This site on an RHS repeat protein from Paenibacillus posed a mixed chemical problem. Its strands and loops presented aromatic rings and aliphatic side chains among acidic and basic groups, so an antibody Fv had to cover nonpolar surface without stranding charges or hydrogen-bonding groups. All structures and outcomes here were computed, and none was confirmed by experiment.

Target: IRKGTFDDNWFEYEYDAWGRVTKENFIYGQNRIVYDDAANTKTTYDGANNGIRETYDVMDRLIAKEEIKPSGQAVVAARYEYDLAGNVQTAYDGNHNATKYEYDGLGRLIAVTDAEGKTTRYRYNLSGDMVEIKYADGNT

Starting Fv: VH: QVQLQQSGTELVMPGASVKMSCKASGYTSTDYLIHWVKQRPGQGLEWIGSINVYNGVTSHNEKFKGKATLTVDESSSTAYMQLSSLTSEDSAVYFCSRVTVHSLAMGYWGQGTSVTVSS VL: DIVLTQSPAILSVSPGERVSFSCRASQNIDNNLHWYQQRTNESPRLIIKYATKSMSGIPSRFSGSGSGTDFTLSINSVESEDIADYYCQQSEEVPATFGGGTKLELK

In silico complex, binder last:
């Protein structure tokens, strides 16, 4: 019994001298991966040259995603900022809408504030289980 | 937090083989490389090679080809290095280091495994 | 293989002095040069990557500069905790190579 999965699940990889994947070859297409080590980026292109570029900070945390059009034009899809503990403090979408995060001294999420200023809060018991979610009454 | 835990001190006879481990914990599912670095007592650092933990693909310093064999057990997040045909020149501390695919700097290091080849 | 030449082999300084560590590559490596600190009986610690980018938690007195073949690590006011061996390492091509190191010590 065959449901169209025959031979369509194989693929091959190509690598650079460091052993990083640079191409993913499928039966009907190819992805290529380009590393810019000095810029700390990894960009993955499909066969039509649509790309996703990931940019990392000095601590190798993701700080931006960009969509790359076949023309080469880059459009920011997401950005991330981190607190001193390494937790995501702010996430921005492609329209610059910010979501903000607050954490307790143990690194557990205690508040999320959306781009409209609405805050959802979380409380934990002594065992670390989340025991309460308190939604903001967010009037717009 | 990324942590690398290496296996303990090895005291071995010349001509033997030794296999050491490097276990990664506290990381996300991002592709990474494990690099291996040799340091003889009172001396500098020497790159042995690297392994891609996603697929087991290796890169080697030609100086260590045939001496060092790199493998990985993805299910346990553990990389291994086997040293063969040991001589006194192989007496050293061996470090593993985690390197992400998007940055080739060695940002995370294990504590080192000391190998002493005795007569 | 790319040879990295570090000089001097030993830097002897008093606390509060400015010091510079030199690393020279045998060929152009752009900014694919990284600096490591290694204290006695410890693992190496990455302090500067890609010539100029300081890692989080590294004191601001540390800085890196240079590109191409000539690279410098600087400490603008040495403290006793900075006593260590310092290594440069290139990632331009396989095999990765390290400089011979520079030992920083107090007078």

H: and L: mark the antibody's heavy and light chains, numbered sequentially, and unprefixed residues belong to the target. Each variant was built on and compared with the baseline, the best design up to that point. Mutations were discarded unless noted.

## Variant 1: H:Ser103

H:S103R replaced a CDR-H3 serine that grazed Asn40 and Asp60. Put simply, it was predicted to make the binder stick much less tightly. No reliable pose emerged, so the cause was uncertain, though arginine may have been too bulky despite the nearby acid.

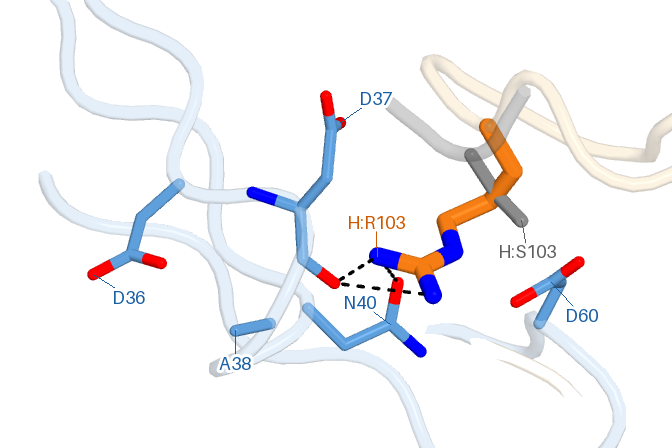
H:S103R near Asp37, Asn40 and Asp60, with the old side chain gray, the new one orange and target residues blue. The close-ups each come from a single predicted structure, whose polar contacts are dashed; the description keeps to bonds found in a majority of the models.

## Variant 2: H:Thr100 and L:Asn31

H:T100A shortened a CDR-H3 residue resting against Asp60, while L:N31H changed a CDR-L1 residue that brushed Ala38. Together they probably improved predicted binding, and both entered the baseline. H:Ala100 still met Asp60, L:His31 made no steady contact, and H:His102 switched its hydrogen bond from Asn40 to Asp60. That switch may have helped, but neither mutation was tested alone.

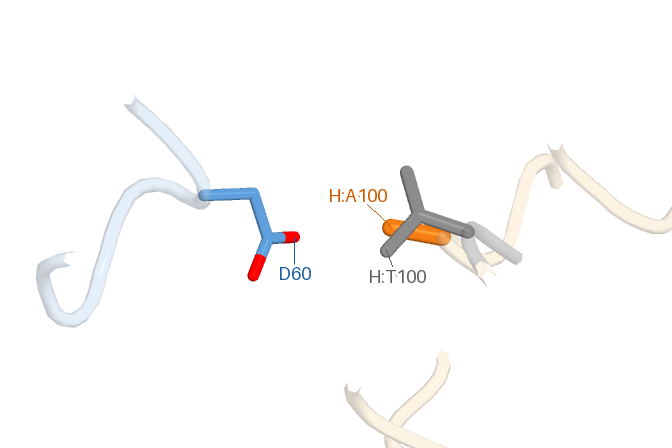
H:T100A beside Asp60.

## Variant 3: H:Val101

H:V101N altered a CDR-H3 valine that lay against Arg20 and Tyr35 and made a backbone hydrogen bond to Arg20. In its presence, modelled binding appeared diminished. Asparagine kept the Arg20 interactions but lost Tyr35, suggesting that valine's nonpolar branch suited the ring better.

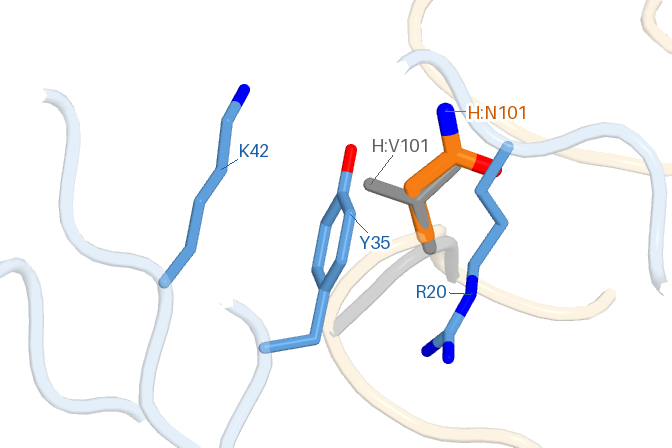
H:V101N with Arg20, Tyr35 and Lys42.

## Variant 4: H:Leu33, L:Ser54 and L:Val94

H:L33S changed a CDR-H1 leucine skimming Trp18, Gly19 and Arg20, and L:S54A a CDR-L2 serine skimming Val58. L:V94L enlarged a CDR-L3 contact with Ala17 and Trp18. The trio was predicted to loosen the binder's grip. L:Leu94 and L:Ala54 kept their partners, but H:Ser33 had no steady contact and H:Ser59 came off Trp18. Poorer coverage of the tryptophan was one possible cause.

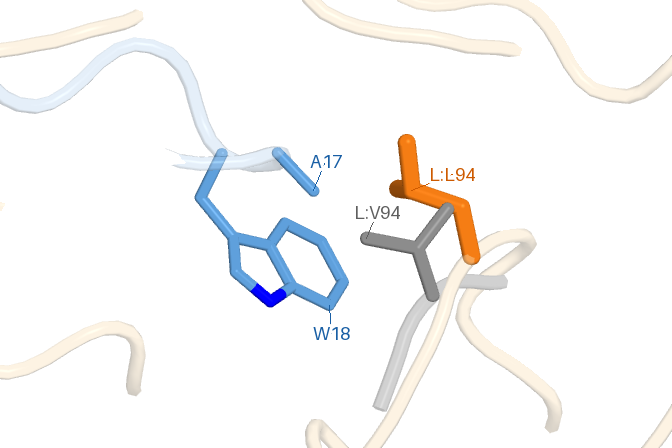
L:V94L beside Ala17 and Trp18.

## Variant 5: H:His102

H:H102R replaced the CDR-H3 histidine that sat against Tyr56 and hydrogen-bonded to Asp60. It probably impaired binding, according to the prediction. Arginine formed a salt bridge with Asp60 and reached Tyr35, Thr41 and Lys42, but H:Leu104 left Asp37 and L:Tyr50 left Ala38. The longer side chain may have gained contacts at its neighbors' expense.

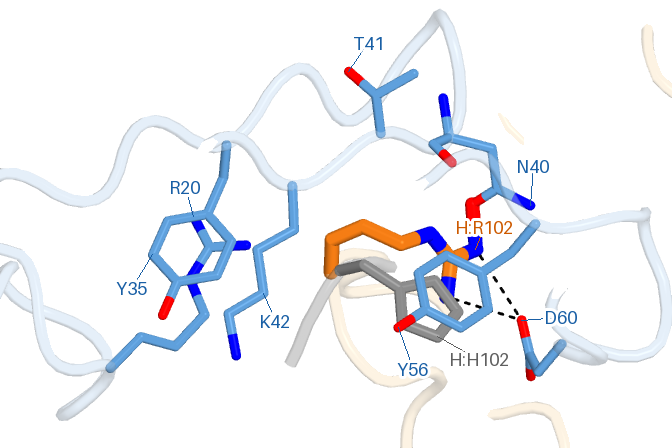
H:H102R among Tyr35, Lys42, Tyr56 and Asp60.

## Variant 6: H:Ser50

H:S50K lengthened a CDR-H2 serine in light contact with Trp18. With lysine present, computed binding appeared weaker. Lysine lay against the ring, but H:Ser59 lost both Trp18 and its hydrogen bond to the Ala17 backbone, suggesting crowding around the tryptophan.

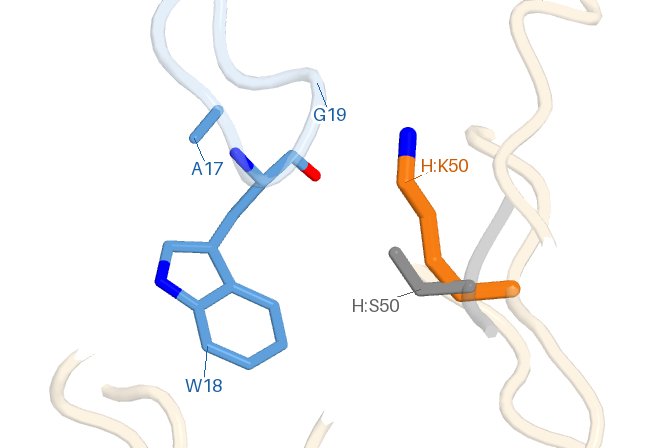
H:S50K with Ala17, Trp18 and Gly19.

## Variant 7: H:His102, H:Leu104 and L:Ala96

H:H102L removed the histidine at Tyr56 and Asp60. H:L104R charged a CDR-H3 position touching Trp18, Arg20 and Asp37, and L:A96G trimmed a CDR-L3 contact with Trp18. In short, the binder was expected to stick far less tightly. No dependable pose was found. The lost hydrogen bond, a positive charge beside Arg20 or reduced Trp18 coverage could each have contributed.

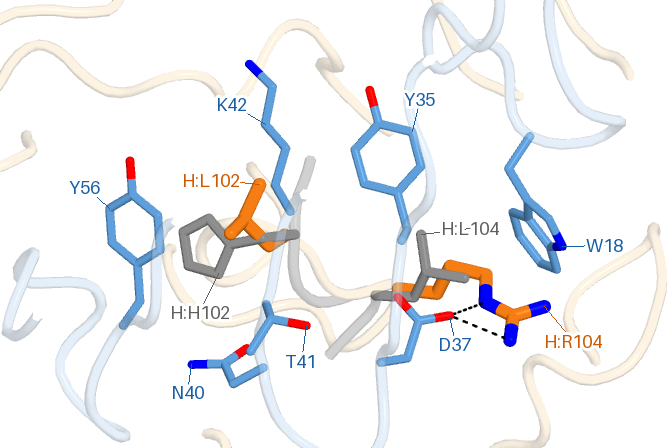
H:H102L and H:L104R near Trp18, Asp37 and Tyr56.

## Variant 8: H:Ser50 and H:Val101

H:S50K, at the edge of Trp18, was paired with H:V101A, at the Arg20 and Tyr35 contact. The pair probably impaired modelled binding. Lysine hydrogen-bonded to the Trp18 backbone, but H:His35 left the ring. H:Ala101 only grazed Arg20, and H:His102 took over its former interactions. Since lysine alone had already fared worse, alanine's share was unclear.

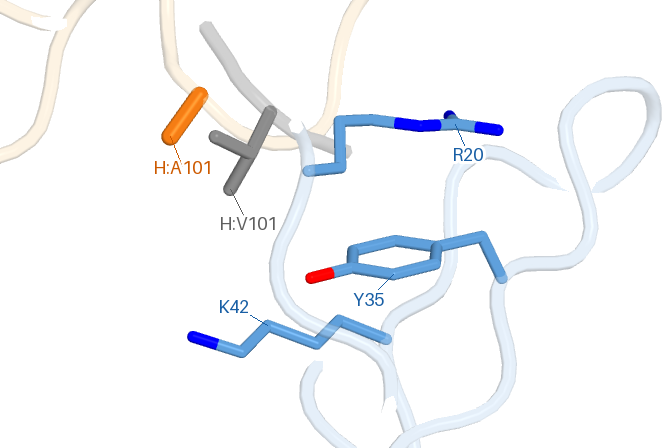
H:V101A with Arg20, Tyr35 and Lys42.

## Variant 9: H:Val57, L:Ser54 and L:Met55

H:V57I enlarged a CDR-H2 contact with Tyr15. In CDR-L2, L:S54A and L:M55D changed residues that brushed Val58, the methionine also brushing Met59. With these mutations, predicted binding appeared diminished. H:Ile57 added Arg2, but L:Lys49 lost its salt bridge with Asp60. The new aspartate may have competed for that lysine or suited its nonpolar surroundings poorly.

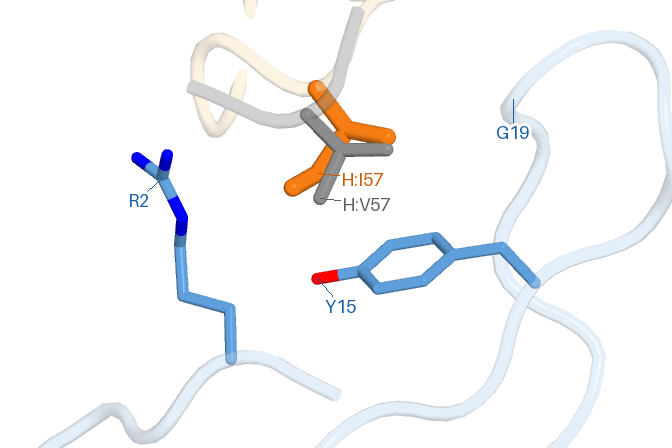
H:V57I near Arg2, Tyr15 and Gly19.

## Variant 10: H:Leu33

H:L33D put an acid where leucine had skimmed Trp18, Gly19 and Arg20. Put simply, the binder was predicted to stick about as before. Aspartate only grazed Trp18, with no salt bridge to Arg20. H:Val57 gained Gly19, while H:His35 left Trp18 and hydrogen bonds to Gly19 and Tyr15 disappeared. Leucine's loose contacts apparently contributed little.

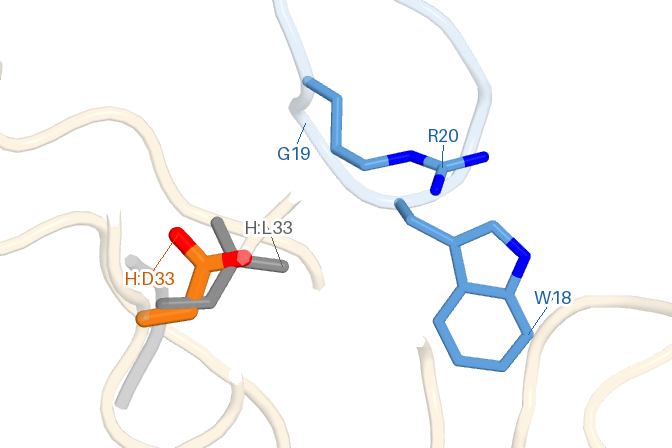
H:L33D beside Trp18, Gly19 and Arg20.

## Variant 11: H:Ala100

H:A100R replaced the alanine resting against Asp60. It probably weakened computed binding. Arginine merely brushed Tyr56 and Asp60, forming no salt bridge, and H:Leu104 left Asp37. This position seemed to prefer a small side chain.

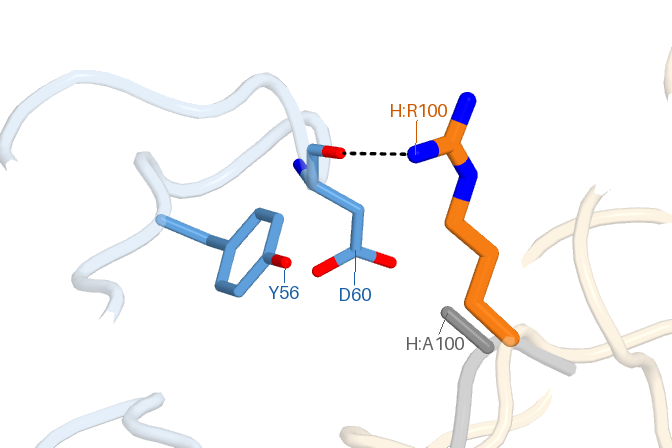
H:A100R with Tyr56 and Asp60.

## Variant 12: H:Asn52, L:Lys49 and L:Lys53

H:N52Q and L:K53I changed CDR residues hydrogen-bonded to the backbones of Gly19 and Ala38, respectively. L:K49Y replaced a framework lysine that bonded to the Val58 backbone and formed a salt bridge with Asp60. In their presence, modelled binding appeared reduced. L:Tyr49 still lay against Val58, but all those polar links vanished, which likely outweighed gains elsewhere.

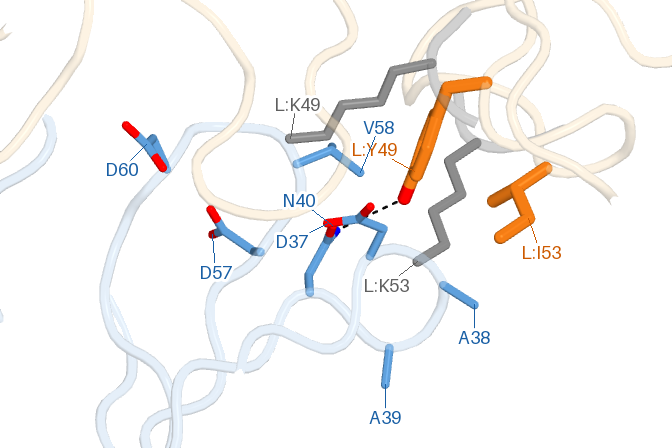
L:K49Y and L:K53I near Ala38, Val58 and Asp60.

## Variant 13: H:Leu33 and L:Lys53

H:L33I reshaped the residue skimming Trp18, Gly19 and Arg20, and L:K53I removed the lysine bonded to the Ala38 backbone. The binder was predicted to hold less tightly. H:Ile33 kept the same loose contacts, while L:Ile53 settled against Val58. That nonpolar contact may not have repaid the lost hydrogen bond, although L:K53I was never tested alone.

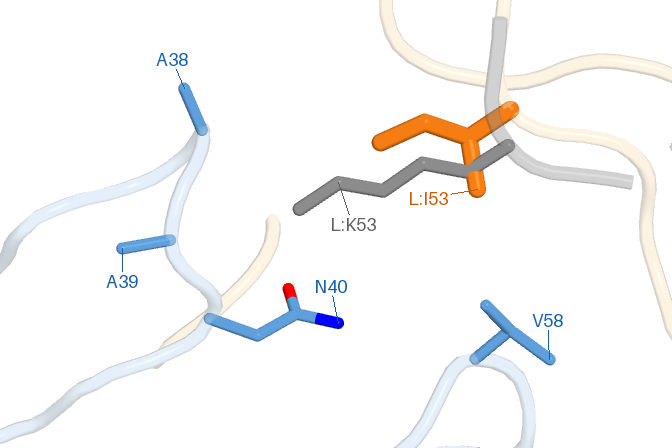
L:K53I with Ala38 and Val58.

## Variant 14: H:Leu33

H:L33Q placed an amide at the loose contact with Trp18, Gly19 and Arg20. It probably improved predicted binding, and it joined the baseline. Glutamine hydrogen-bonded to the Trp18 backbone. Because the surrounding contacts shifted just as they had with aspartate, this bond was the likely advantage. Serine, aspartate and isoleucine had not formed it.

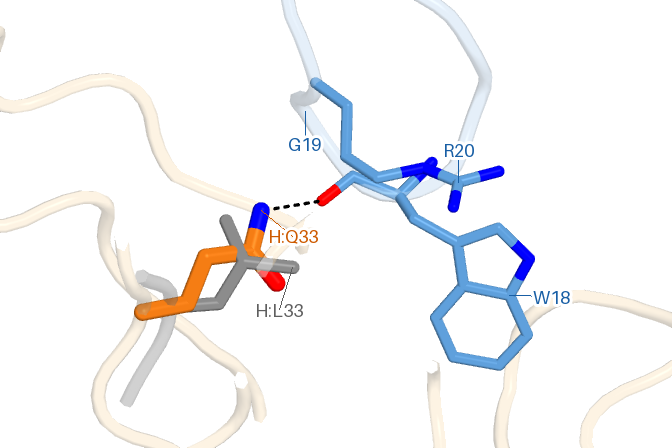
H:L33Q beside Trp18, Gly19 and Arg20.

## Variant 15: H:Asn55, H:Val101 and L:Ser56

H:N55I changed a CDR-H2 residue whose backbone bonded to Arg2. H:V101N altered the Arg20 and Tyr35 contact, and L:S56Y enlarged a CDR-L2 contact with Met59. With these mutations, computed binding appeared enhanced, and all were kept. H:Ile55 lay against Tyr13 and Val21, L:Tyr56 covered Val58 and Met59, and H:Asn101 again lost Tyr35. Since H:V101N had fared worse alone, the added nonpolar coverage plausibly drove the gain.

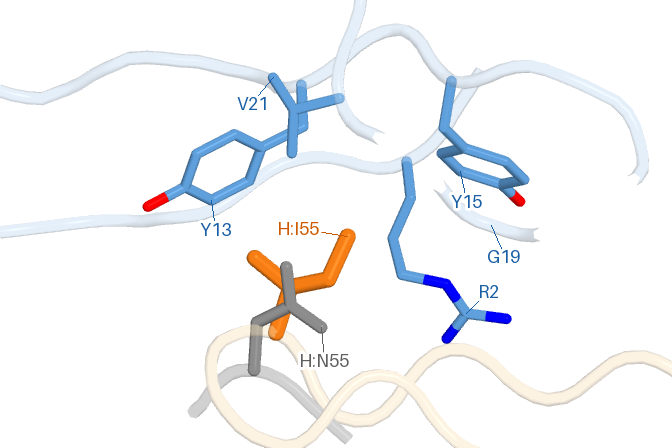
H:N55I among Arg2, Tyr13, Tyr15 and Val21.

## What the target favored

The best design carried H:L33Q, H:N55I, H:T100A, H:V101N, L:N31H and L:S56Y. It was predicted to bind far better than the starting Fv, with moderate confidence in its modelled interface.

Final Fv: VH: QVQLQQSGTELVMPGASVKMSCKASGYTSTDYQIHWVKQRPGQGLEWIGSINVYIGVTSHNEKFKGKATLTVDESSSTAYMQLSSLTSEDSAVYFCSRVANHSLAMGYWGQGTSVTVSS VL: DIVLTQSPAILSVSPGERVSFSCRASQNIDHNLHWYQQRTNESPRLIIKYATKSMYGIPSRFSGSGSGTDFTLSINSVESEDIADYYCQQSEEVPATFGGGTKLELK

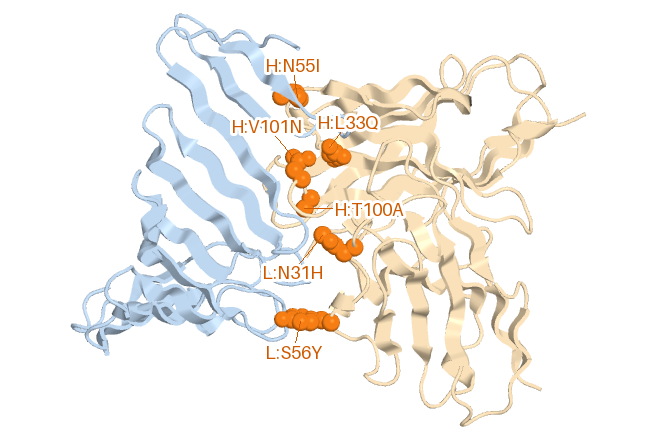
The final complex, with the target pale blue, the binder pale orange and side chains that differ from the start as orange spheres.

The predictions favored enclosing Trp18 with H:His35, H:Trp47, H:Leu104, L:Val94 and L:Ala96, while H:Gln33, H:Asn52 and H:Ser59 hydrogen-bonded to its loop's backbone. Around Asp60, they favored a small residue at H:100, histidine at H:102 and lysine at L:49, with L:Lys53 bonding to nearby Ala38. Larger nonpolar or aromatic side chains at H:55 and L:56 appeared to suit the Tyr13–Val21 and Val58–Met59 patches, though they were only tested together.

The predictions argued against arginine at H:100, H:102 or H:103, lysine at H:50, and combinations that sacrificed the light-chain lysines' polar links. An acid on the target was not, by itself, a reason to add a long basic side chain.